# Side-chain substitutions in a minibinder against a PaaI family thioesterase

A phenylalanine on one helix of the target, a PaaI family thioesterase from Eggerthellales, lay against both interface helices of an 83-residue minibinder. All structures and effects on binding described here came from computation, and none was measured in an experiment.

Target sequence: MSGVYTTDNSWMEEVDFSDEEQRCKALDARDAESFNGMLGIRFAEQSPDRTVAELDIHPRLFQPFGFLHGGVTLALVEAAASRAVDMRADYEKERPFGVHIEIDHKKPGRQGVLRAIATFDHQEKNKQIWNIEVRDEDDDIVSDGIFVTKIVSLERLAQKQAEREGNK

Starting binder sequence: SDEARARQARQIQTLLDLFSRMIRDHQGLFGRLAEAGDYDGMIRAQQAYDQQVRVFVAHYNAIMAGDNEAADRLLAELLRLMS

The two are predicted to dock like this:
């Protein structure tokens, strides 16, 4: 499981960063033994403006009434959102934190490939606003919403860490 | 076996329910701290969430290995961390 607030970007050091397909394969390889891998989540696209995570809807992912469990849709959204910020963050100077996600579910997923699409909208000071859409293989919207990331400098985080340790 | 598969299916359902709760609780808390500008609180919340994630992944791995005793222990630990 990964998120914008738990960053390990060592995979970037071993990958040709200009090659999107190679980056996506590296992400999939890192996820193979994780929760994302358990769900069958894979990355199809990752660029500064757009990230796409996909999974094949499998019956074991259904809630008891025969529809895809909402937690799976949320996991797919989280996977896309968590990796979307990687292409815009300067990890030598800052850390992104996912601080808000709103998802409105329009219809259930039932079969085929489900895609979560994170697209960059804009940045206001240290907040990045992302649009999220989940679409089925017919390109119908299953869910949509927003994801908000707060960018905090490493200097500020180190200051806060020192203050916390001093106060203990 | 059919019983082993049925047990694993139930464990996966619990896992998915817990995942939904973990994410929503963390984002709710983190959002409130961010709005307040409480960066110390955000660091502490992140550290607590990271611990929950580590136990969650271990719980998943125990389920996939068929190690039901470890899965039960890790579920109990995860619920404690989330309380």

That phenylalanine was F35. Binder helix 1 ran past it, along target H69, V72, L74, A75 and E78, to a strand carrying F97, V99 and I101. Binder helix 2 began near target V152, L157 and K160 and continued past Y5 to F35 and M38. Each variant was made from and compared with the baseline, meaning the best design up to that point.

## Binder helix 2 and the target's strands

The first variant carried Q47E, which placed a negative charge on binder helix 2 where the glutamine had no lasting contact with the target. Predicted affinity was essentially unchanged, and the starting design remained the baseline. The glutamate found no partner either, suggesting that this position contributed little to the interface.

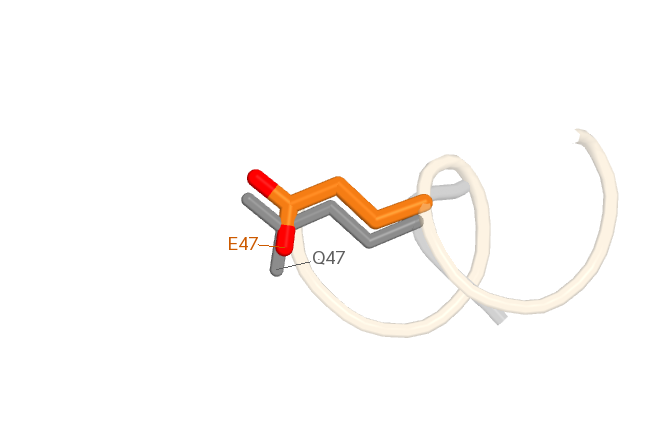
Q47E is shown with the old binder overlaid on the new pose, the old side chain gray and the new one orange; target residues, blue in close-ups, were too distant to be drawn. The close-ups each come from a single predicted structure, whose polar contacts are dashed; the text follows the consensus of the predictions, so the two can differ.

I43D replaced a helix 2 isoleucine that rested against target L157. Computed binding stayed about level, and the isoleucine was kept. The aspartate made no persistent target contact, so the hydrophobic contact with L157 appeared to be dispensable.

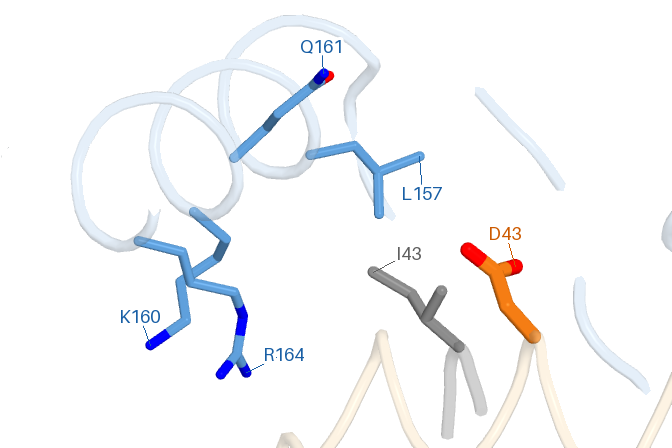
I43D is shown with target L157, K160, Q161 and R164.

In binder helix 1, F30M exchanged an aromatic ring lying on target F97 and V99 for a flexible thioether chain. Predicted affinity increased greatly, and this variant became the baseline. The methionine touched the same residues, so the contacts alone did not explain the gain. One possibility was that an unbranched side chain fitted the strand surface with less strain than a rigid ring.

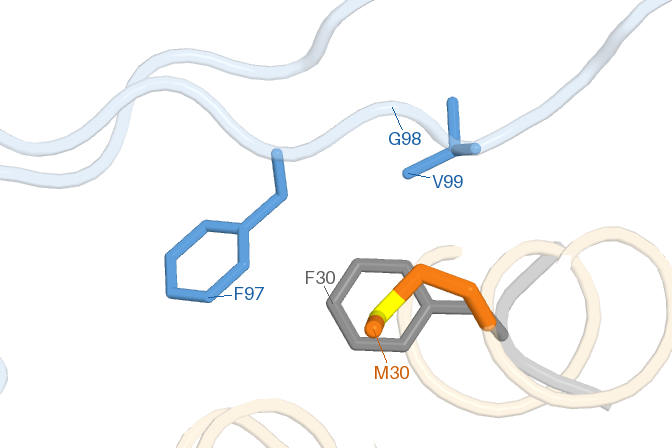
F30M is shown with target F97, G98 and V99.

One helical turn away, Q27Y replaced a glutamine that touched target I101 and hydrogen-bonded to the backbone of V99 and H100. Computed binding went up sharply, and the substitution was carried forward alongside F30M. The tyrosine formed a hydrogen bond with target E78 and lay against that residue, G98, V99, H100, I101 and F147. Binder Y49 also gained a hydrogen bond to E78. Tyrosine probably suited this site because its ring could cover the strand surface while its hydroxyl reached the carboxylate on the neighboring helix.

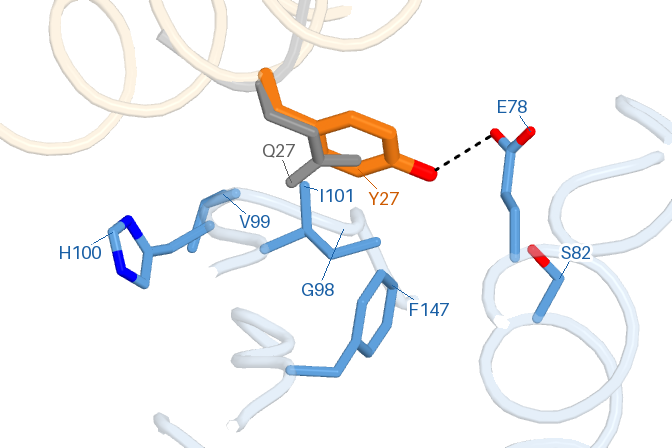
Q27Y is shown with target E78, S82, G98, V99, H100, I101 and F147.

R44Y removed a helix 2 arginine that sat near another positive charge, target R164. The substitution was predicted to leave binding much as it was and was not retained. The tyrosine had no stable target contact. Any repulsion between the arginines may have been weak, as is common when water screens surface charges.

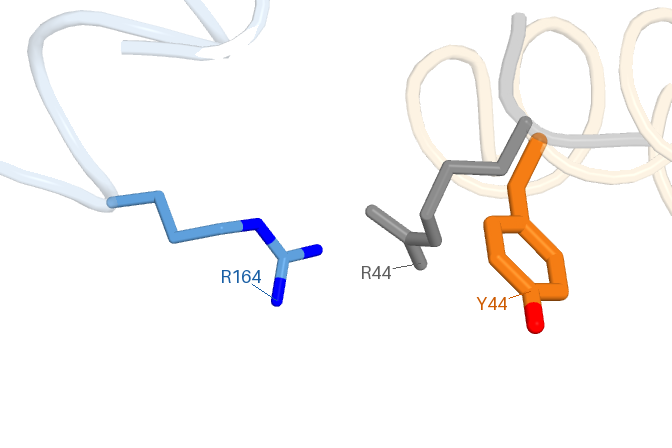
R44Y is shown with target R164.

## The target's helical face and the H69 loop

The helix 1 isoleucine changed by I23M lay against target E78 in the baseline. Predicted affinity hardly moved, so I23 stayed. The methionine reached target L74 and I101 as well as E78. Its wider reach may have been offset by the cost of ordering a more flexible side chain.

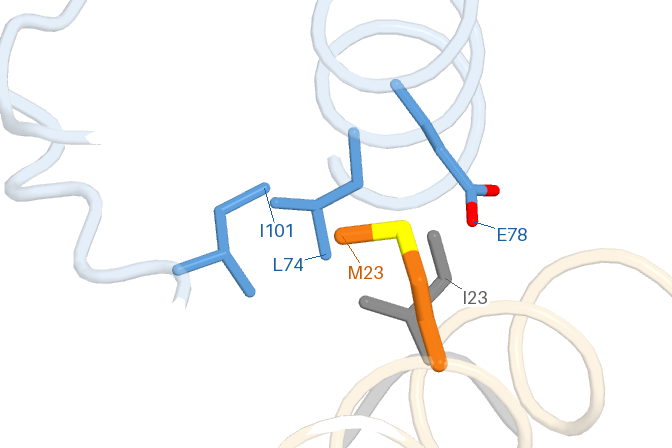
I23M is shown with target L74, E78 and I101.

S20V put a branched hydrophobic residue in place of a helix 1 serine that only grazed target H69, G70, G71 and L74. There was no appreciable change in computed binding, and the baseline was kept. The valine settled against L74, but this small nonpolar contact apparently offered no net advantage over serine.

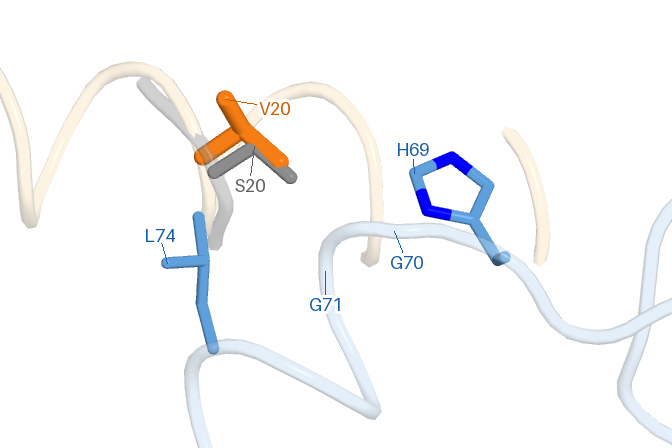
S20V is shown with target H69, G70, G71 and L74.

Nearer the start of helix 1, I12T made a smaller, more polar residue of an isoleucine that just brushed target R60. The substitution was expected neither to enhance nor to reduce affinity, and it was set aside. Threonine made the same glancing contact, consistent with a position on the rim of the interface.

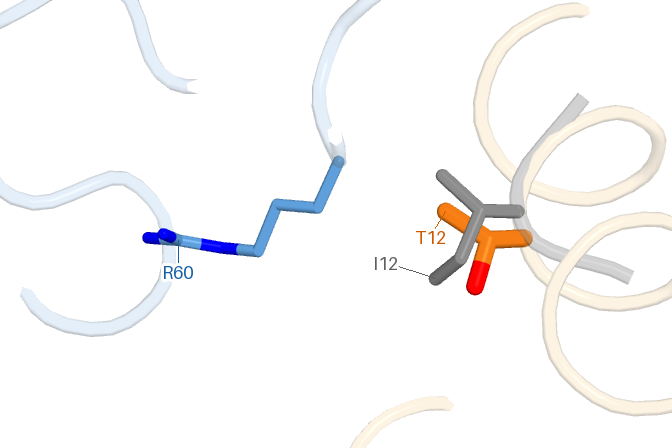
I12T is shown with target R60.

On binder helix 2, F56N substituted a small amide for a phenylalanine that leaned on target F35. Predicted affinity increased, and the variant became the baseline. The asparagine still touched F35. Elsewhere, binder L15 gained contact with F35, binder I43 met target Y5, and binder S20 hydrogen-bonded to the backbone of target G71, although binder M30 lost contact with target F97. These scattered changes suggested that removing the bulky ring let the helices settle more favorably on the target.

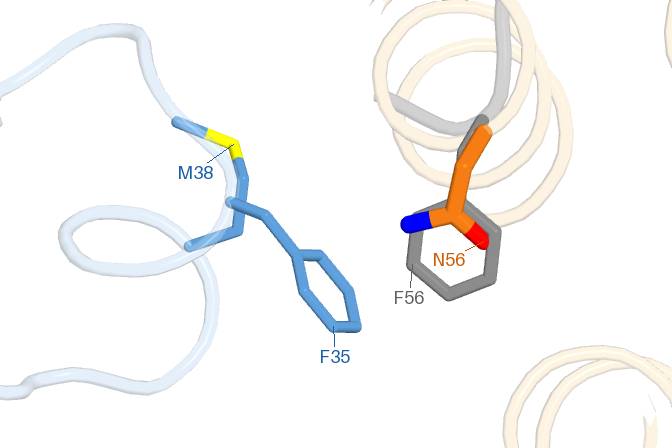
F56N is shown with target F35 and M38.

L16A shortened a helix 1 leucine nestled among target L61, H69 and V72. Computed binding went down, and the leucine was retained. Alanine reached only H69, and the hydrogen bond between binder Y60 and target R60 also disappeared. A methyl group was probably too small to fill the hydrophobic space beside L61 and V72.

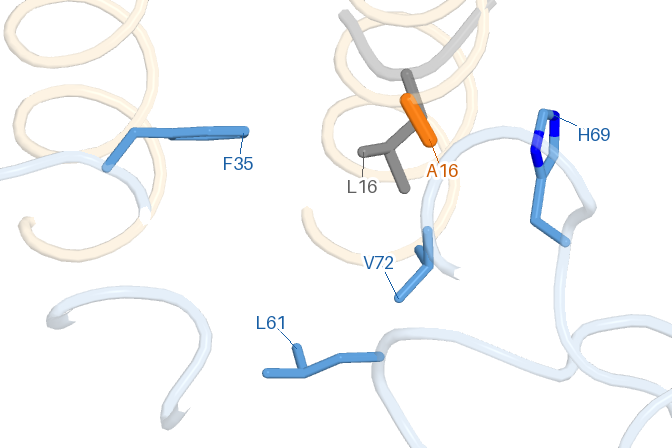
L16A is shown with target F35, L61, H69 and V72.

The next variant combined D17Q in helix 1 with N56G in helix 2. The aspartate had hydrogen-bonded to target H69, and the asparagine had touched target F35. Together the substitutions left predicted affinity about the same, and neither was carried forward. The glutamine preserved the hydrogen bond and also lay against H69, whereas the glycine had no sustained target contact. Both substitutions may have been neutral, or their effects may have cancelled.

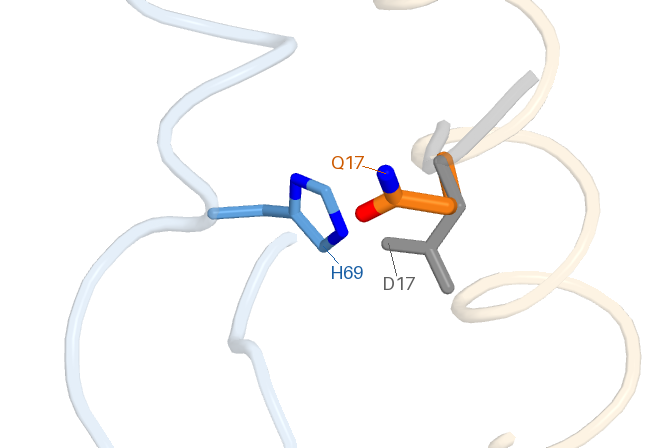
D17Q is shown with target H69.

S20E introduced a longer, charged side chain at binder position 20, where the serine now hydrogen-bonded to the backbone of target G71. Computed binding held steady, leaving the baseline in place. The glutamate gave up that bond and lay along G71 and L74. Taken with S20V, this suggested that the position accepted quite different chemistries.

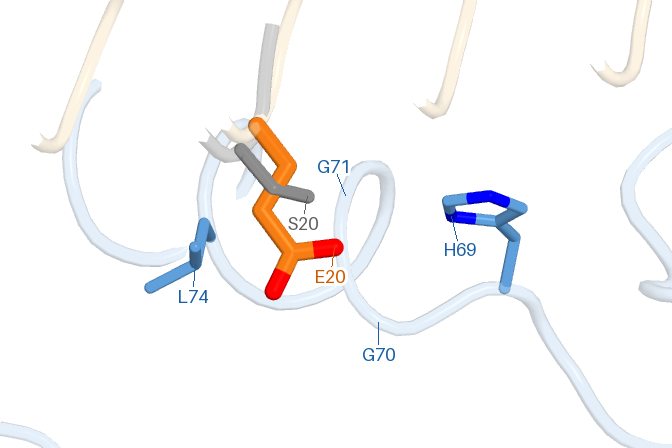
S20E is shown with target H69, G70, G71 and L74.

D17N removed the charge from the binder aspartate bonded to target H69 while preserving its approximate shape. No real shift in affinity was predicted, and D17 remained. The asparagine kept the hydrogen bond, as glutamine had, implying that H69 did not need a negatively charged partner.

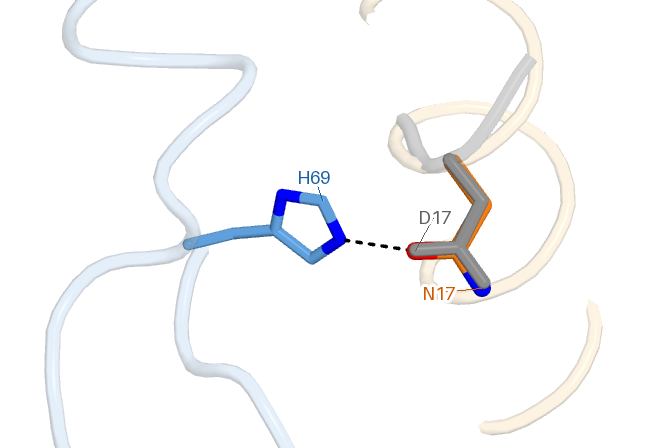
D17N is shown with target H69.

F19M and N56A were made together. The helix 1 phenylalanine had contacted target F35 and A75, while the helix 2 asparagine had contacted F35. The pair was predicted to strengthen binding, and both substitutions entered the baseline. The methionine kept the ring's partners and extended to target L39, G71 and V72, while the alanine only skimmed F35 and M38. Binder M22 and I23 gained contact with F35, and binder L15 shifted from F35 to M38. A flexible chain may have followed the hydrophobic surface between the target helices more closely, with alanine leaving room nearby, but neither substitution was tested alone.

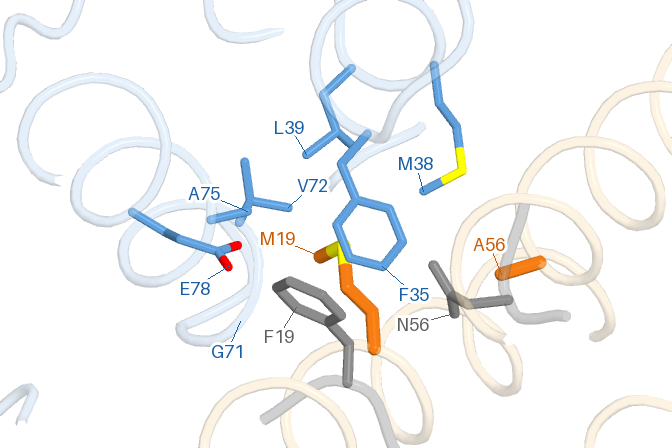
F19M and N56A are shown with target F35, M38, L39, G71, V72, A75 and E78.

## The surface around target K150 and V152

M42W placed a large indole ring on binder helix 2, where methionine had touched target F97. Computed binding was about equal to that of the baseline, which was kept. The tryptophan spread over F97, V99, K150 and V152, but the backbone hydrogen bond linking binder A34 to target K150 was lost, as was the salt bridge between binder E35 and target K127. The added nonpolar contact may have been balanced by these polar losses.

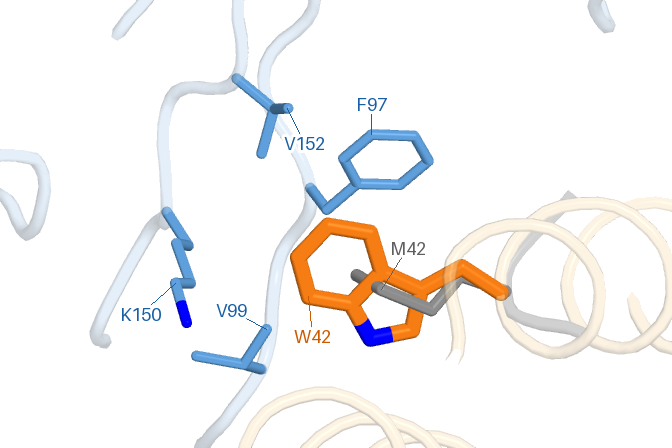
M42W is shown with target F97, V99, K150 and V152.

At the start of binder helix 2, Y39P replaced a tyrosine that lay across target V152, R156, L157 and K160. Predicted affinity showed little change, and the substitution was not adopted. Proline kept contact with only L157 and K160. It is often tolerated in the first turn of a helix, and the tyrosine's broader coverage apparently added little.

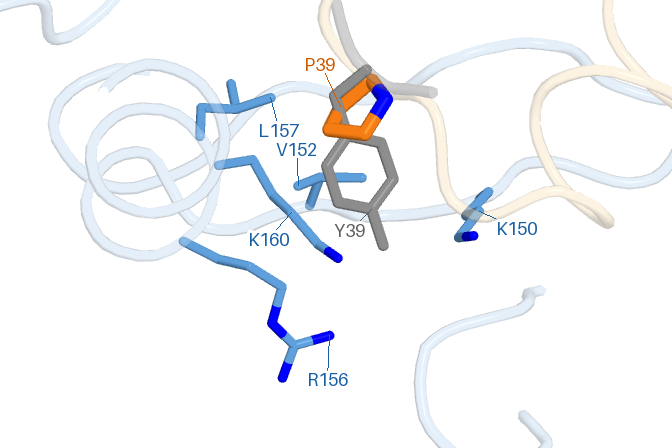
Y39P is shown with target K150, V152, R156, L157 and K160.

## The interface as a whole

The best design was the baseline established by F19M and N56A. It differed from the starting binder by F19M, Q27Y, F30M and F56A. Its predicted affinity was far higher than at the start, and its interface was modelled with confidence.

Final binder sequence: SDEARARQARQIQTLLDLMSRMIRDHYGLMGRLAEAGDYDGMIRAQQAYDQQVRVAVAHYNAIMAGDNEAADRLLAELLRLMS

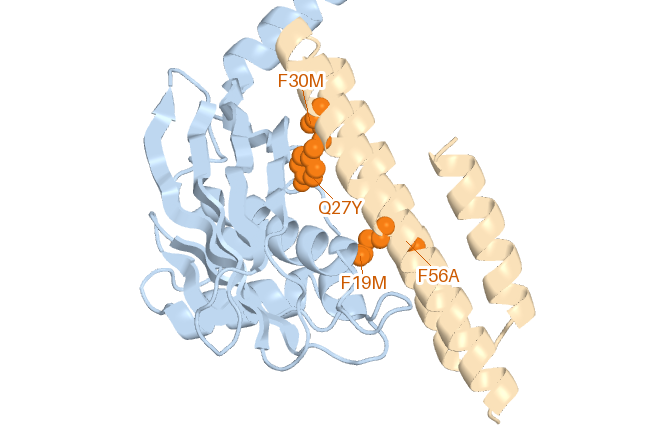
The final complex is shown with the target pale blue, the binder pale orange and the side chains that differ from the start as orange spheres.

The predictions favored a binder whose helix 1 carried the interface through positions 16, 19, 27 and 30. The largest gains came from tyrosine at 27, spanning target E78 and the strand surface around I101, and from methionine in place of phenylalanine at 30, against target F97 and V99. Position 16 called for the hydrophobic reach of leucine toward target L61 and V72. Around target F35, asparagine was preferred to phenylalanine at binder position 56, and alanine there combined with methionine at 19 was better still. At binder position 17, either an acid or an amide could hydrogen-bond to target H69.

The predictions argued against trimming binder L16 to alanine, leaving glutamine at 27, or keeping phenylalanine at 30 or 56. They were largely indifferent to the substitutions tried at binder positions 12, 20, 39, 43, 44 and 47, and wider contact at 23 or 42 brought no net benefit. Overall, they favored hydrophobic side chains matched to the shape of the surface over sheer bulk, together with a tyrosine placed to hydrogen-bond to target E78.